Mutations in an antibody Fv against a minor tail protein

Target, minor tail protein (possibly a single domain): MSTTVIRAIGELTPPPPEPVAVQIVEVHASRIELRAGDQTISVATLFSRGPSWVVDPSIPGVPPCPAFLVTNRSEAIDALTQVGHIYVAAKTGEIK

Starting Fv: VH: EVQLQESGTELVKPGASVKISCKASGYTFTSYQMHWVKQRPEQGLEWIGYILTSLGIAKYNEKFKVKATLTADQSSSTAYMQLNSLTSEDSAVYFCKRERLSSDYYDYWGQGTTLTVSS VL: DIELTQSPSSLSASLGGKVTITCKASQDIHKILGWYQHKPGKGPRLLIHYTSKLQPGIPSRFRGSGSGRDYSFSISNLEGGDIATYYCLQDLESYTFGGGTKLEIK

Computed backbone of the complex, before any changes:
Amino acid sequence: MSTTVIRAIGELTPPPPEPVAVQIVEVHASRIELRAGDQTISVATLFSRGPSWVVDPSIPGVPPCPAFLVTNRSEAIDALTQVGHIYVAAKTGEIK
Amino acid sequence: EVQLQESGTELVKPGASVKISCKASGYTFTSYQMHWVKQRPEQGLEWIGYILTSLGIAKYNEKFKVKATLTADQSSSTAYMQLNSLTSEDSAVYFCKRERLSSDYYDYWGQGTTLTVSS
Amino acid sequence: DIELTQSPSSLSASLGGKVTITCKASQDIHKILGWYQHKPGKGPRLLIHYTSKLQPGIPSRFRGSGSGRDYSFSISNLEGGDIATYYCLQDLESYTFGGGTKLEIK
Repeated sequence: MSTTVIRAIGELTPPPPEPVAVQIVEVHASRIELRAGDQTISVATLFSRGPSWVVDPSIPGVPPCPAFLVTNRSEAIDALTQVGHIYVAAKTGEIK
Repeated sequence: EVQLQESGTELVKPGASVKISCKASGYTFTSYQMHWVKQRPEQGLEWIGYILTSLGIAKYNEKFKVKATLTADQSSSTAYMQLNSLTSEDSAVYFCKRERLSSDYYDYWGQGTTLTVSS
Repeated sequence: DIELTQSPSSLSASLGGKVTITCKASQDIHKILGWYQHKPGKGPRLLIHYTSKLQPGIPSRFRGSGSGRDYSFSISNLEGGDIATYYCLQDLESYTFGGGTKLEIK
């Protein structure tokens, strides 16, 4: 999901905004990350031996929020997905 | 300015218990984990565990699961570690450190609490 | 539990020189490894996180690299202020410190 910016000689238009893409990566059986490229945006980790997961909903450059528990892996992915939606909205739709 | 102020040096007898405090200031206490680390000159650094300060729930290194109890008081922005059934092997410097699950590059430590267990 | 084997346990080097410290994990830790500096009488200080990313204010003569189970840390152009004990830390699971490396400078 990368956008190539091409500028011809004599053009004075600003480059187009780059698309913002995030993905959820299972780094380990006990750790799931929300990433933008190589940058880790948010994290969920298995609490103790499970089944609960701890989710850190904070994103870089924003005042951090308290971590919270969810009951299973699927809910951890759902939580990180919501963080991803917020991150993408902040980067593309609400900052022009 | 972020500061973590630990309780002072403790001299205690074997078999007793001690409760070490870590008072946080300069940030929102409930937005970060508080970790505890044991330091002995010959053994290096050992992670004891962390507490999710907003939830009061702790995760422990298995080695310390019986020895240590981590708590937090949100109203005073203070984390605590109680060490039980003290022996000479518990003599060490104990650090609290602030951290988050996602690394955002802010690493703050208390000044350390020296615990000496002797008769 | 994930174990970290750090080598060497001690070393001595000259001012202006370079040292390299290694850290081997008992399993793949996916680059989730940091390097700490610890001087007596002070709390430890994080130098590098995620294998190679320098903390703010840490000079580029500190460098980390690695992947999988094998990681290394180097200090170039050694200064007297680099006398310390250095530790690797994995925080993928149950946080583990390496055994430490005591650096002396002649």

In the starting model, heavy CDR-H3 lay across the target strands carrying Val43, Val54 and Asp56. CDR-H1 met target Pro64, CDR-H2 reached Phe47 and Ala67 through Leu69, and the light chain sat by Val27, His28 and Arg31.

All structures and outcomes here were computed, and none was measured. Numbering is sequential along each chain, and residues not marked heavy or light belong to the target. Each variant was compared with the reference, the best design up to that point.

1. Heavy L101P with light I32P ranked far worse. Heavy Leu101 in CDR-H3 had rested against Val43, Val54 and Asp56, with a backbone hydrogen bond to Asp56, while light Ile32 in CDR-L1 had touched Arg31. The variant could not be placed reliably. Proline restricts the backbone, so either loop may have been distorted.

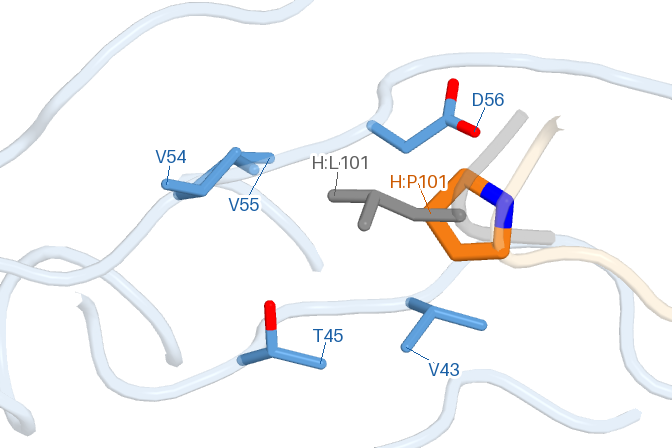
Heavy L101P near target Val43, Val54 and Asp56, with the old side chain gray, the new one orange and target residues blue. Throughout, dashed lines are the polar contacts of just the one model drawn; the text counts only contacts that most of the models share.

2. Heavy L101W with light E93D left predicted affinity about level. Heavy Trp101 kept the leucine's neighbors and added Thr45, but lacked the backbone hydrogen bond. In CDR-L3, light Glu93 had grazed His28 and Ser30, and the shorter aspartate grazed only Ser30. There seemed to be room for a large ring, without clear benefit.

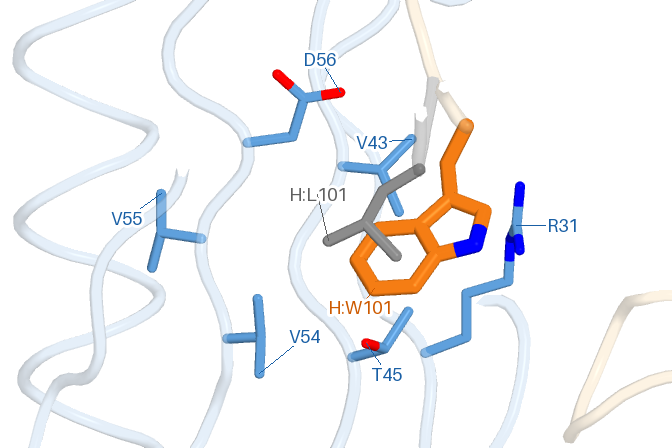
Heavy L101W beside target Val43, Thr45, Val54 and Asp56.

3. Heavy S31T, R100P and L101M were predicted to weaken binding sharply. Heavy Ser31 had hydrogen-bonded to the Pro64 backbone, and heavy Arg100 had formed a salt bridge with Asp56. No dependable binding arrangement emerged. Proline in CDR-H3 was a plausible cause, though not separable from the other mutations.

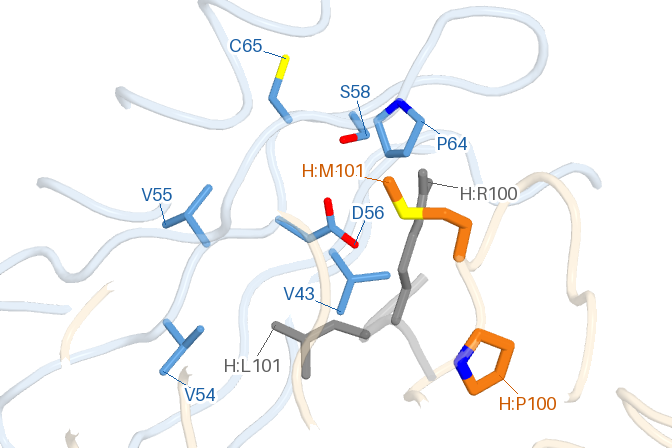
Heavy R100P and L101M overlaid on the earlier design's pose, near target Val54, Asp56 and Pro64.

4. Heavy S31I and L52D with light L92H came out far behind in the prediction. The complex was too uncertain to read contacts from. Isoleucine removed the hydroxyl beside Pro64, aspartate put a charge where heavy Leu52 had met nonpolar Val54, and histidine replaced a leucine against His28 and Arg31. Any of these could have contributed.

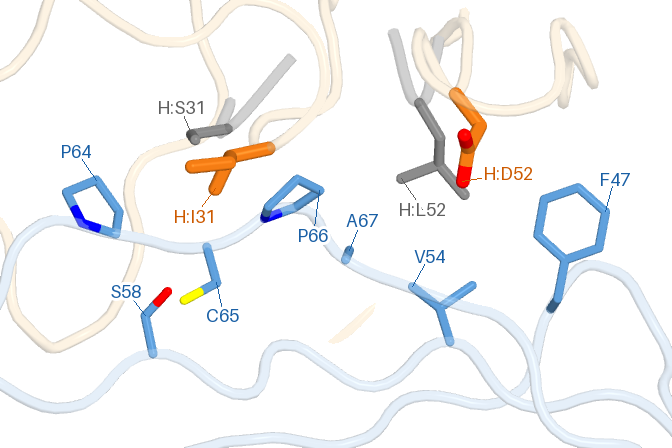
Heavy S31I and L52D overlaid on the earlier design's pose, near target Phe47, Val54 and Pro64.

5. With heavy S54N and light L92V, predicted affinity increased. In CDR-H2, heavy Asn54 kept the serine's hydrogen bond to the Ala67 backbone and also reached Pro66. The smaller light Val92 retained His28 but released Arg31. Light Tyr50 gained contact with Asp38 and light Glu93 settled against His28, while heavy Leu55 lost Phe68. Either mutation may have improved the fit, and both were carried into the new reference.

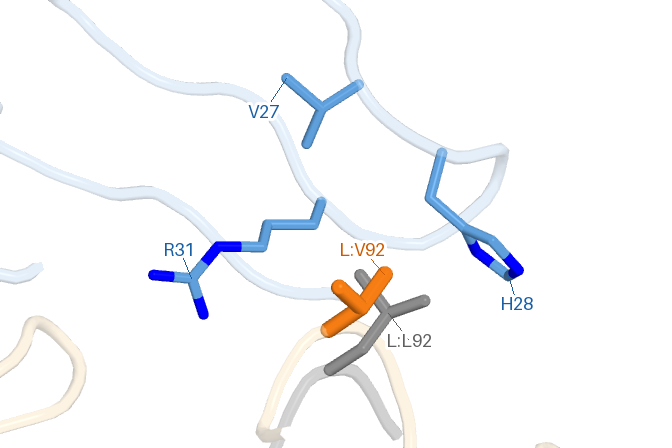
Light L92V beside target Val27, His28 and Arg31.

6. Heavy N54S and L101P with light E93D ranked much worse. The model gave no trustworthy placement, leaving the former contacts with Pro66, Val54, Asp56 and His28 in doubt. Heavy Ser54 and light Asp93 had each appeared without such a collapse, so suspicion fell on the proline.

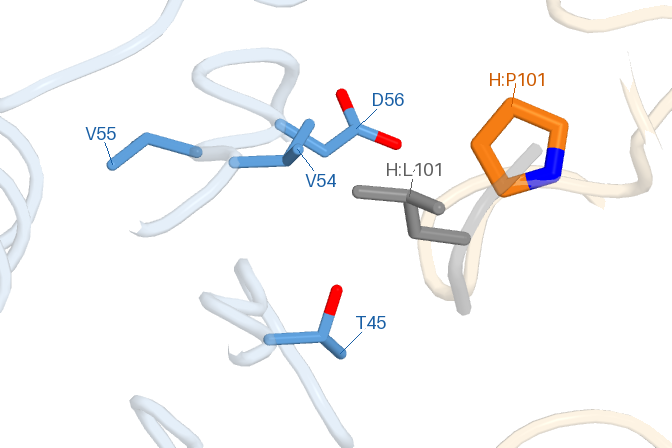
Heavy L101P overlaid on the earlier design's pose, near target Thr45, Val54 and Asp56.

7. The modelled interaction became far weaker with heavy L101P and light I32L. Light Leu32 preserved the isoleucine's contacts with Val27 and Arg31, whereas heavy Pro101 lost Val54 and Asp56 and found no lasting partner. This again suggested that proline kept CDR-H3 from lying against the strands.

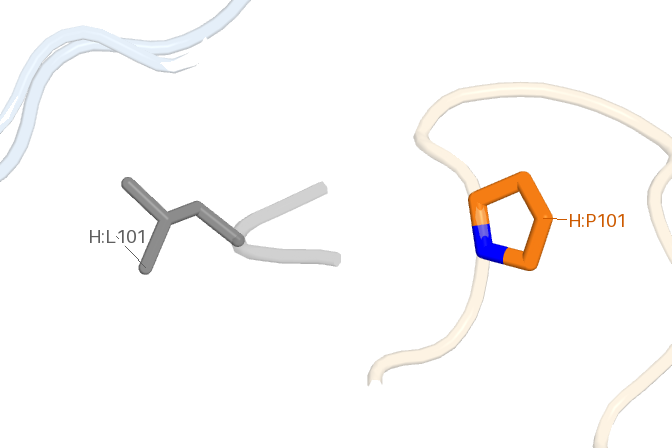
Heavy L101P with the old binder overlaid on the new pose, and no target residue near enough to draw.

8. Heavy Y50H and I57L with light Y50F decreased predicted affinity. Heavy Tyr50 in CDR-H2 had brushed Thr45, Phe47 and Val54, but histidine made no persistent contact. Heavy Leu57 still met Phe47 and Leu69. In CDR-L2, light Phe50 stayed against Arg35 and Asp38 but, lacking a hydroxyl, lost the hydrogen bond to Arg35. Either tyrosine replacement might have been costly.

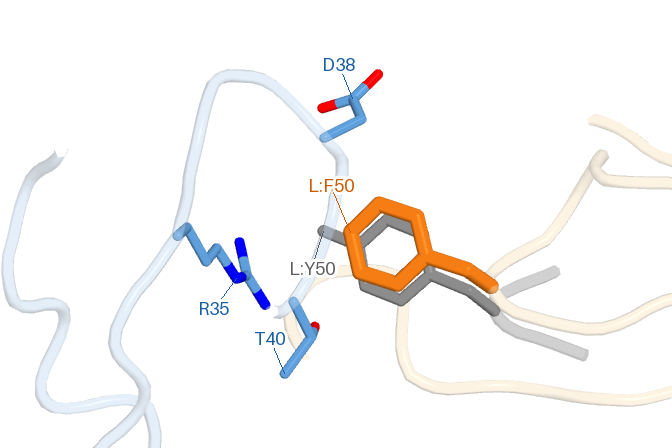
Light Y50F beside target Arg35, Asp38 and Thr40.

9. Heavy L52Y and L101T made little difference to the ranking. Heavy Tyr52 kept Val54 and added Ala67. Heavy Thr101 traded Val54 for Val43 and hydrogen-bonded to Asp56, while heavy Arg100 lost its salt bridge there. Heavy Leu55 shifted from Leu69 to Val54, Ala67 and Phe68. Gains and losses may have cancelled, and the reference stood.

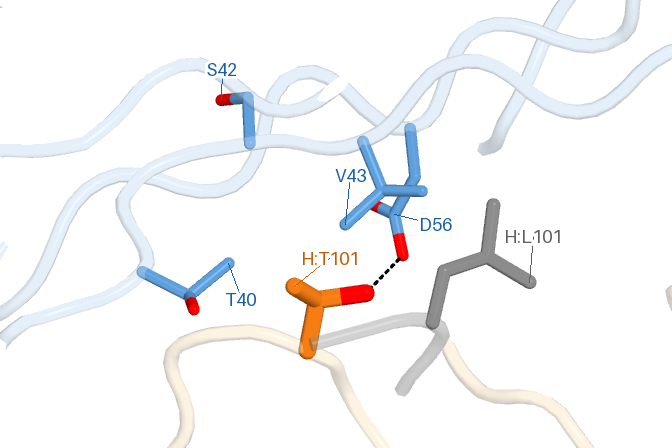
Heavy L101T near target Ser42, Val43 and Asp56, with the old binder overlaid on the new pose.

10. Heavy I57A and S103L with light Y50D were predicted to strengthen binding greatly. Heavy Ser103 in CDR-H3 had made no consistent contact, but leucine spread over Thr40, Ser42, Val43 and Asp56. Heavy Ala57 kept Phe47 and gave up Leu69, which heavy Leu52 picked up. Heavy Tyr50 closed onto Phe47, and heavy Arg100 added close contact with Asp56. Light Asp50 let go of Arg35 and Asp38, so those contacts were apparently dispensable here. The added nonpolar cover from heavy Leu103 was a likely contributor, although no variant isolated it. All three mutations entered the reference.

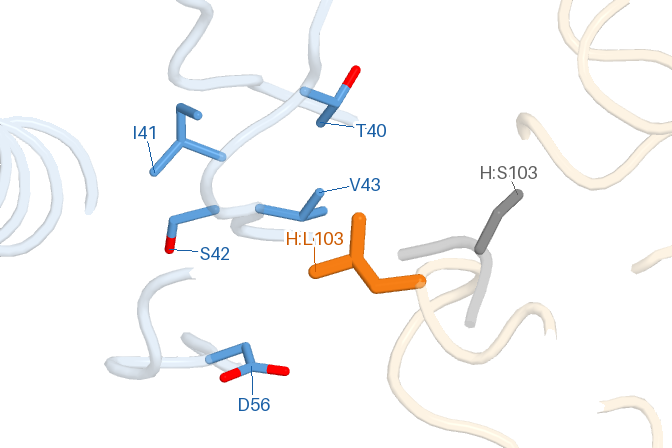
Heavy S103L beside target Thr40, Ser42, Val43 and Asp56.

11. Heavy Y50F and L52I with light Q27E fell far behind in the prediction. Heavy Phe50 lost Phe47, and heavy Ile52 kept Phe47 and Val54 but lost Leu69. Light Glu27 in CDR-L1 preserved the glutamine's hydrogen bond to His28. Despite new contacts elsewhere with Cys65 and Val43, heavy Leu103 slipped off Thr40 and Ser42. The nonpolar patch seemed sensitive to side-chain shape.

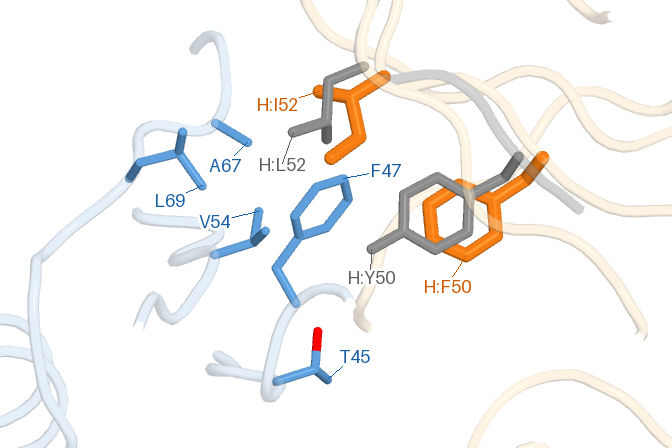
Heavy Y50F and L52I near target Phe47, Val54 and Leu69.

12. Predicted affinity dropped steeply with heavy N54V and light H30Y. Heavy Val54 still touched Pro66 but lost the hydrogen bond to the Ala67 backbone. In CDR-L1, light Tyr30 stayed by Val27 and reached Met1, but lacked the histidine's hydrogen bond to the Val27 backbone. Heavy Tyr50 also left Phe47. Nonpolar contact apparently could not replace these polar anchors.

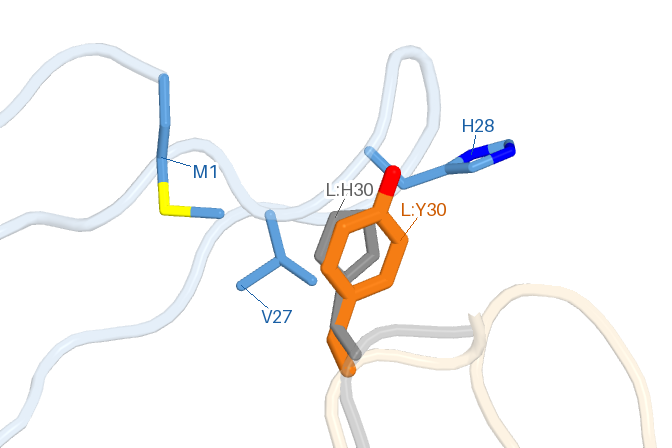
Light H30Y beside target Met1, Val27 and His28.

13. Heavy S31N and N54R ranked far below the reference. In CDR-H1, heavy Asn31 maintained the hydrogen bond to the Pro64 backbone and added Cys65. Heavy Arg54 touched Pro66 without bonding to Ala67, and heavy Leu103 lost Val43. Arginine was perhaps too long to reach the backbone as serine and asparagine had.

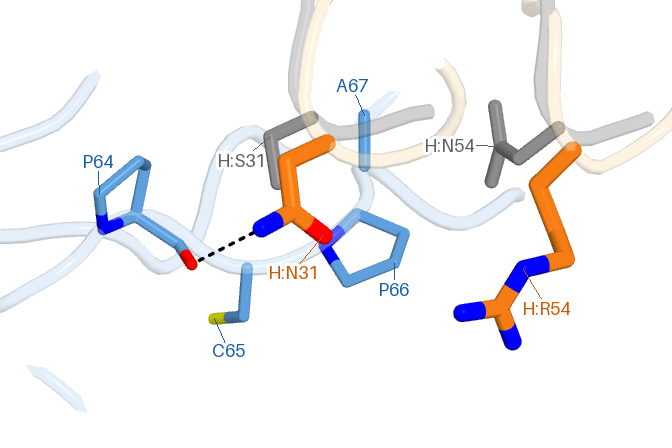
Heavy S31N and N54R along target Pro64 through Ala67.

14. Heavy Y32F with S102D made the modelled interaction much weaker. Heavy Tyr32 in CDR-H1 had leaned on Pro64, and heavy Ser102 in CDR-H3 had only skimmed Arg31. The variant's position was unresolved, so contacts could not explain the result. Repulsion between the new aspartate and Asp56 was one possibility.

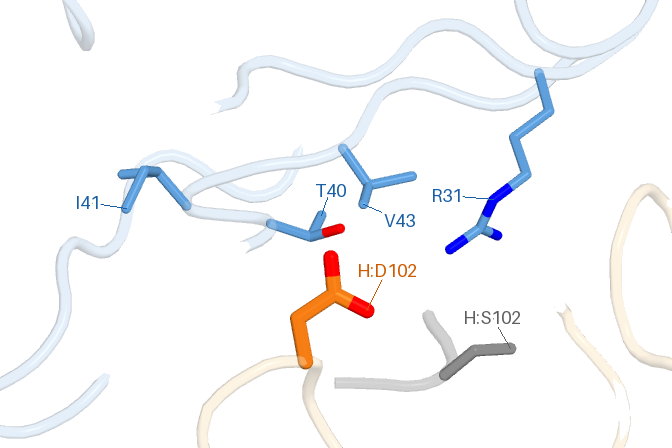
Heavy S102D overlaid on the earlier design's pose, near target Arg31, Thr40 and Val43.

15. Heavy L52Y, N54D and A58G, all in CDR-H2, were predicted to weaken binding considerably. Heavy Tyr52 kept Val54, touched Ala67 and hydrogen-bonded to Thr45, but abandoned Phe47 and Leu69. Heavy Asp54, whose charged side chain cannot donate a hydrogen bond, only grazed Pro66 and Ala67. Heavy Gly58 lost the alanine's faint contacts with Phe47 and Ser48, and heavy Tyr50 and Lys59 also left Phe47. New hydrogen bonds from heavy Arg100 to Ser58 and Cys65 apparently did not compensate.

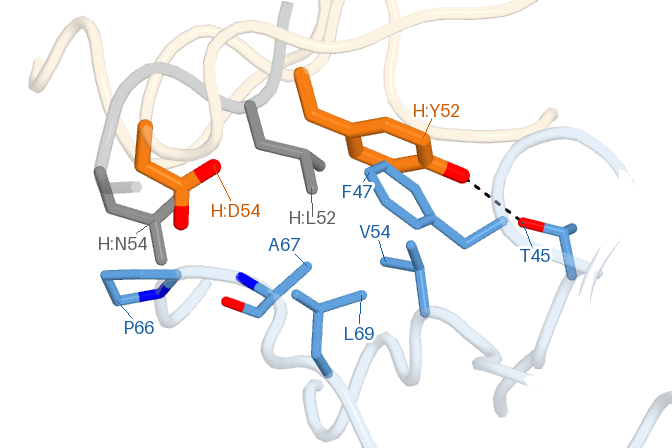
Heavy L52Y and N54D near target Thr45, Phe47, Pro66 and Ala67.

The best design was variant 10, carrying heavy S54N, I57A and S103L with light Y50D and L92V. It ranked far above the start, and its interface was predicted with confidence.

Final Fv: VH: EVQLQESGTELVKPGASVKISCKASGYTFTSYQMHWVKQRPEQGLEWIGYILTNLGAAKYNEKFKVKATLTADQSSSTAYMQLNSLTSEDSAVYFCKRERLSLDYYDYWGQGTTLTVSS VL: DIELTQSPSSLSASLGGKVTITCKASQDIHKILGWYQHKPGKGPRLLIHDTSKLQPGIPSRFRGSGSGRDYSFSISNLEGGDIATYYCLQDVESYTFGGGTKLEIK

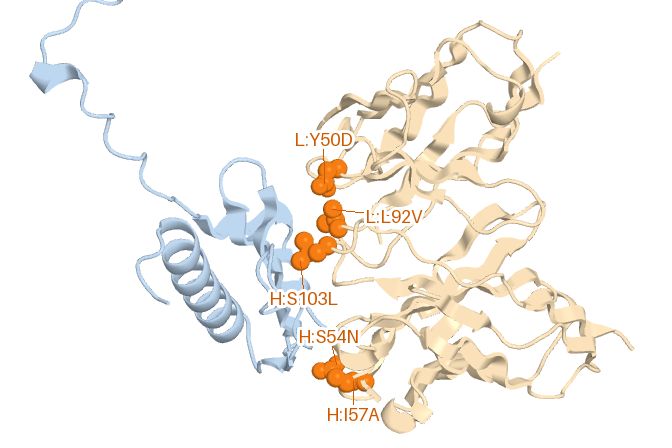
The whole final complex, with the target pale blue, the binder pale orange and side chains that differ from the start as orange spheres.

The predictions favored nonpolar cover of the target's strands and Phe47, edged by hydrogen bonds to its backbone. In CDR-H3, that meant heavy Leu101 and Leu103 around Val43 and Asp56, with heavy Arg100 supplying a salt bridge. Tryptophan and threonine at heavy 101 were tolerated in earlier backgrounds. In CDR-H2, heavy Tyr50, Leu52 and the small Ala57 gathered around Phe47, while heavy Leu52 and Leu55 covered Leu69. The preferred polar anchors were heavy Ser31 at Pro64, a short neutral donor such as heavy Asn54 at Ala67, and light His30 at Val27, with light Val92 and Glu93 beside His28.

The predictions argued against proline in CDR-H3, against valine, arginine or aspartate at heavy 54, and against changes that pulled CDR-H2 off Phe47. Aspartate at heavy 52 or 102 was also suspect. Because every variant combined mutations, these preferences for individual residues remained inferences.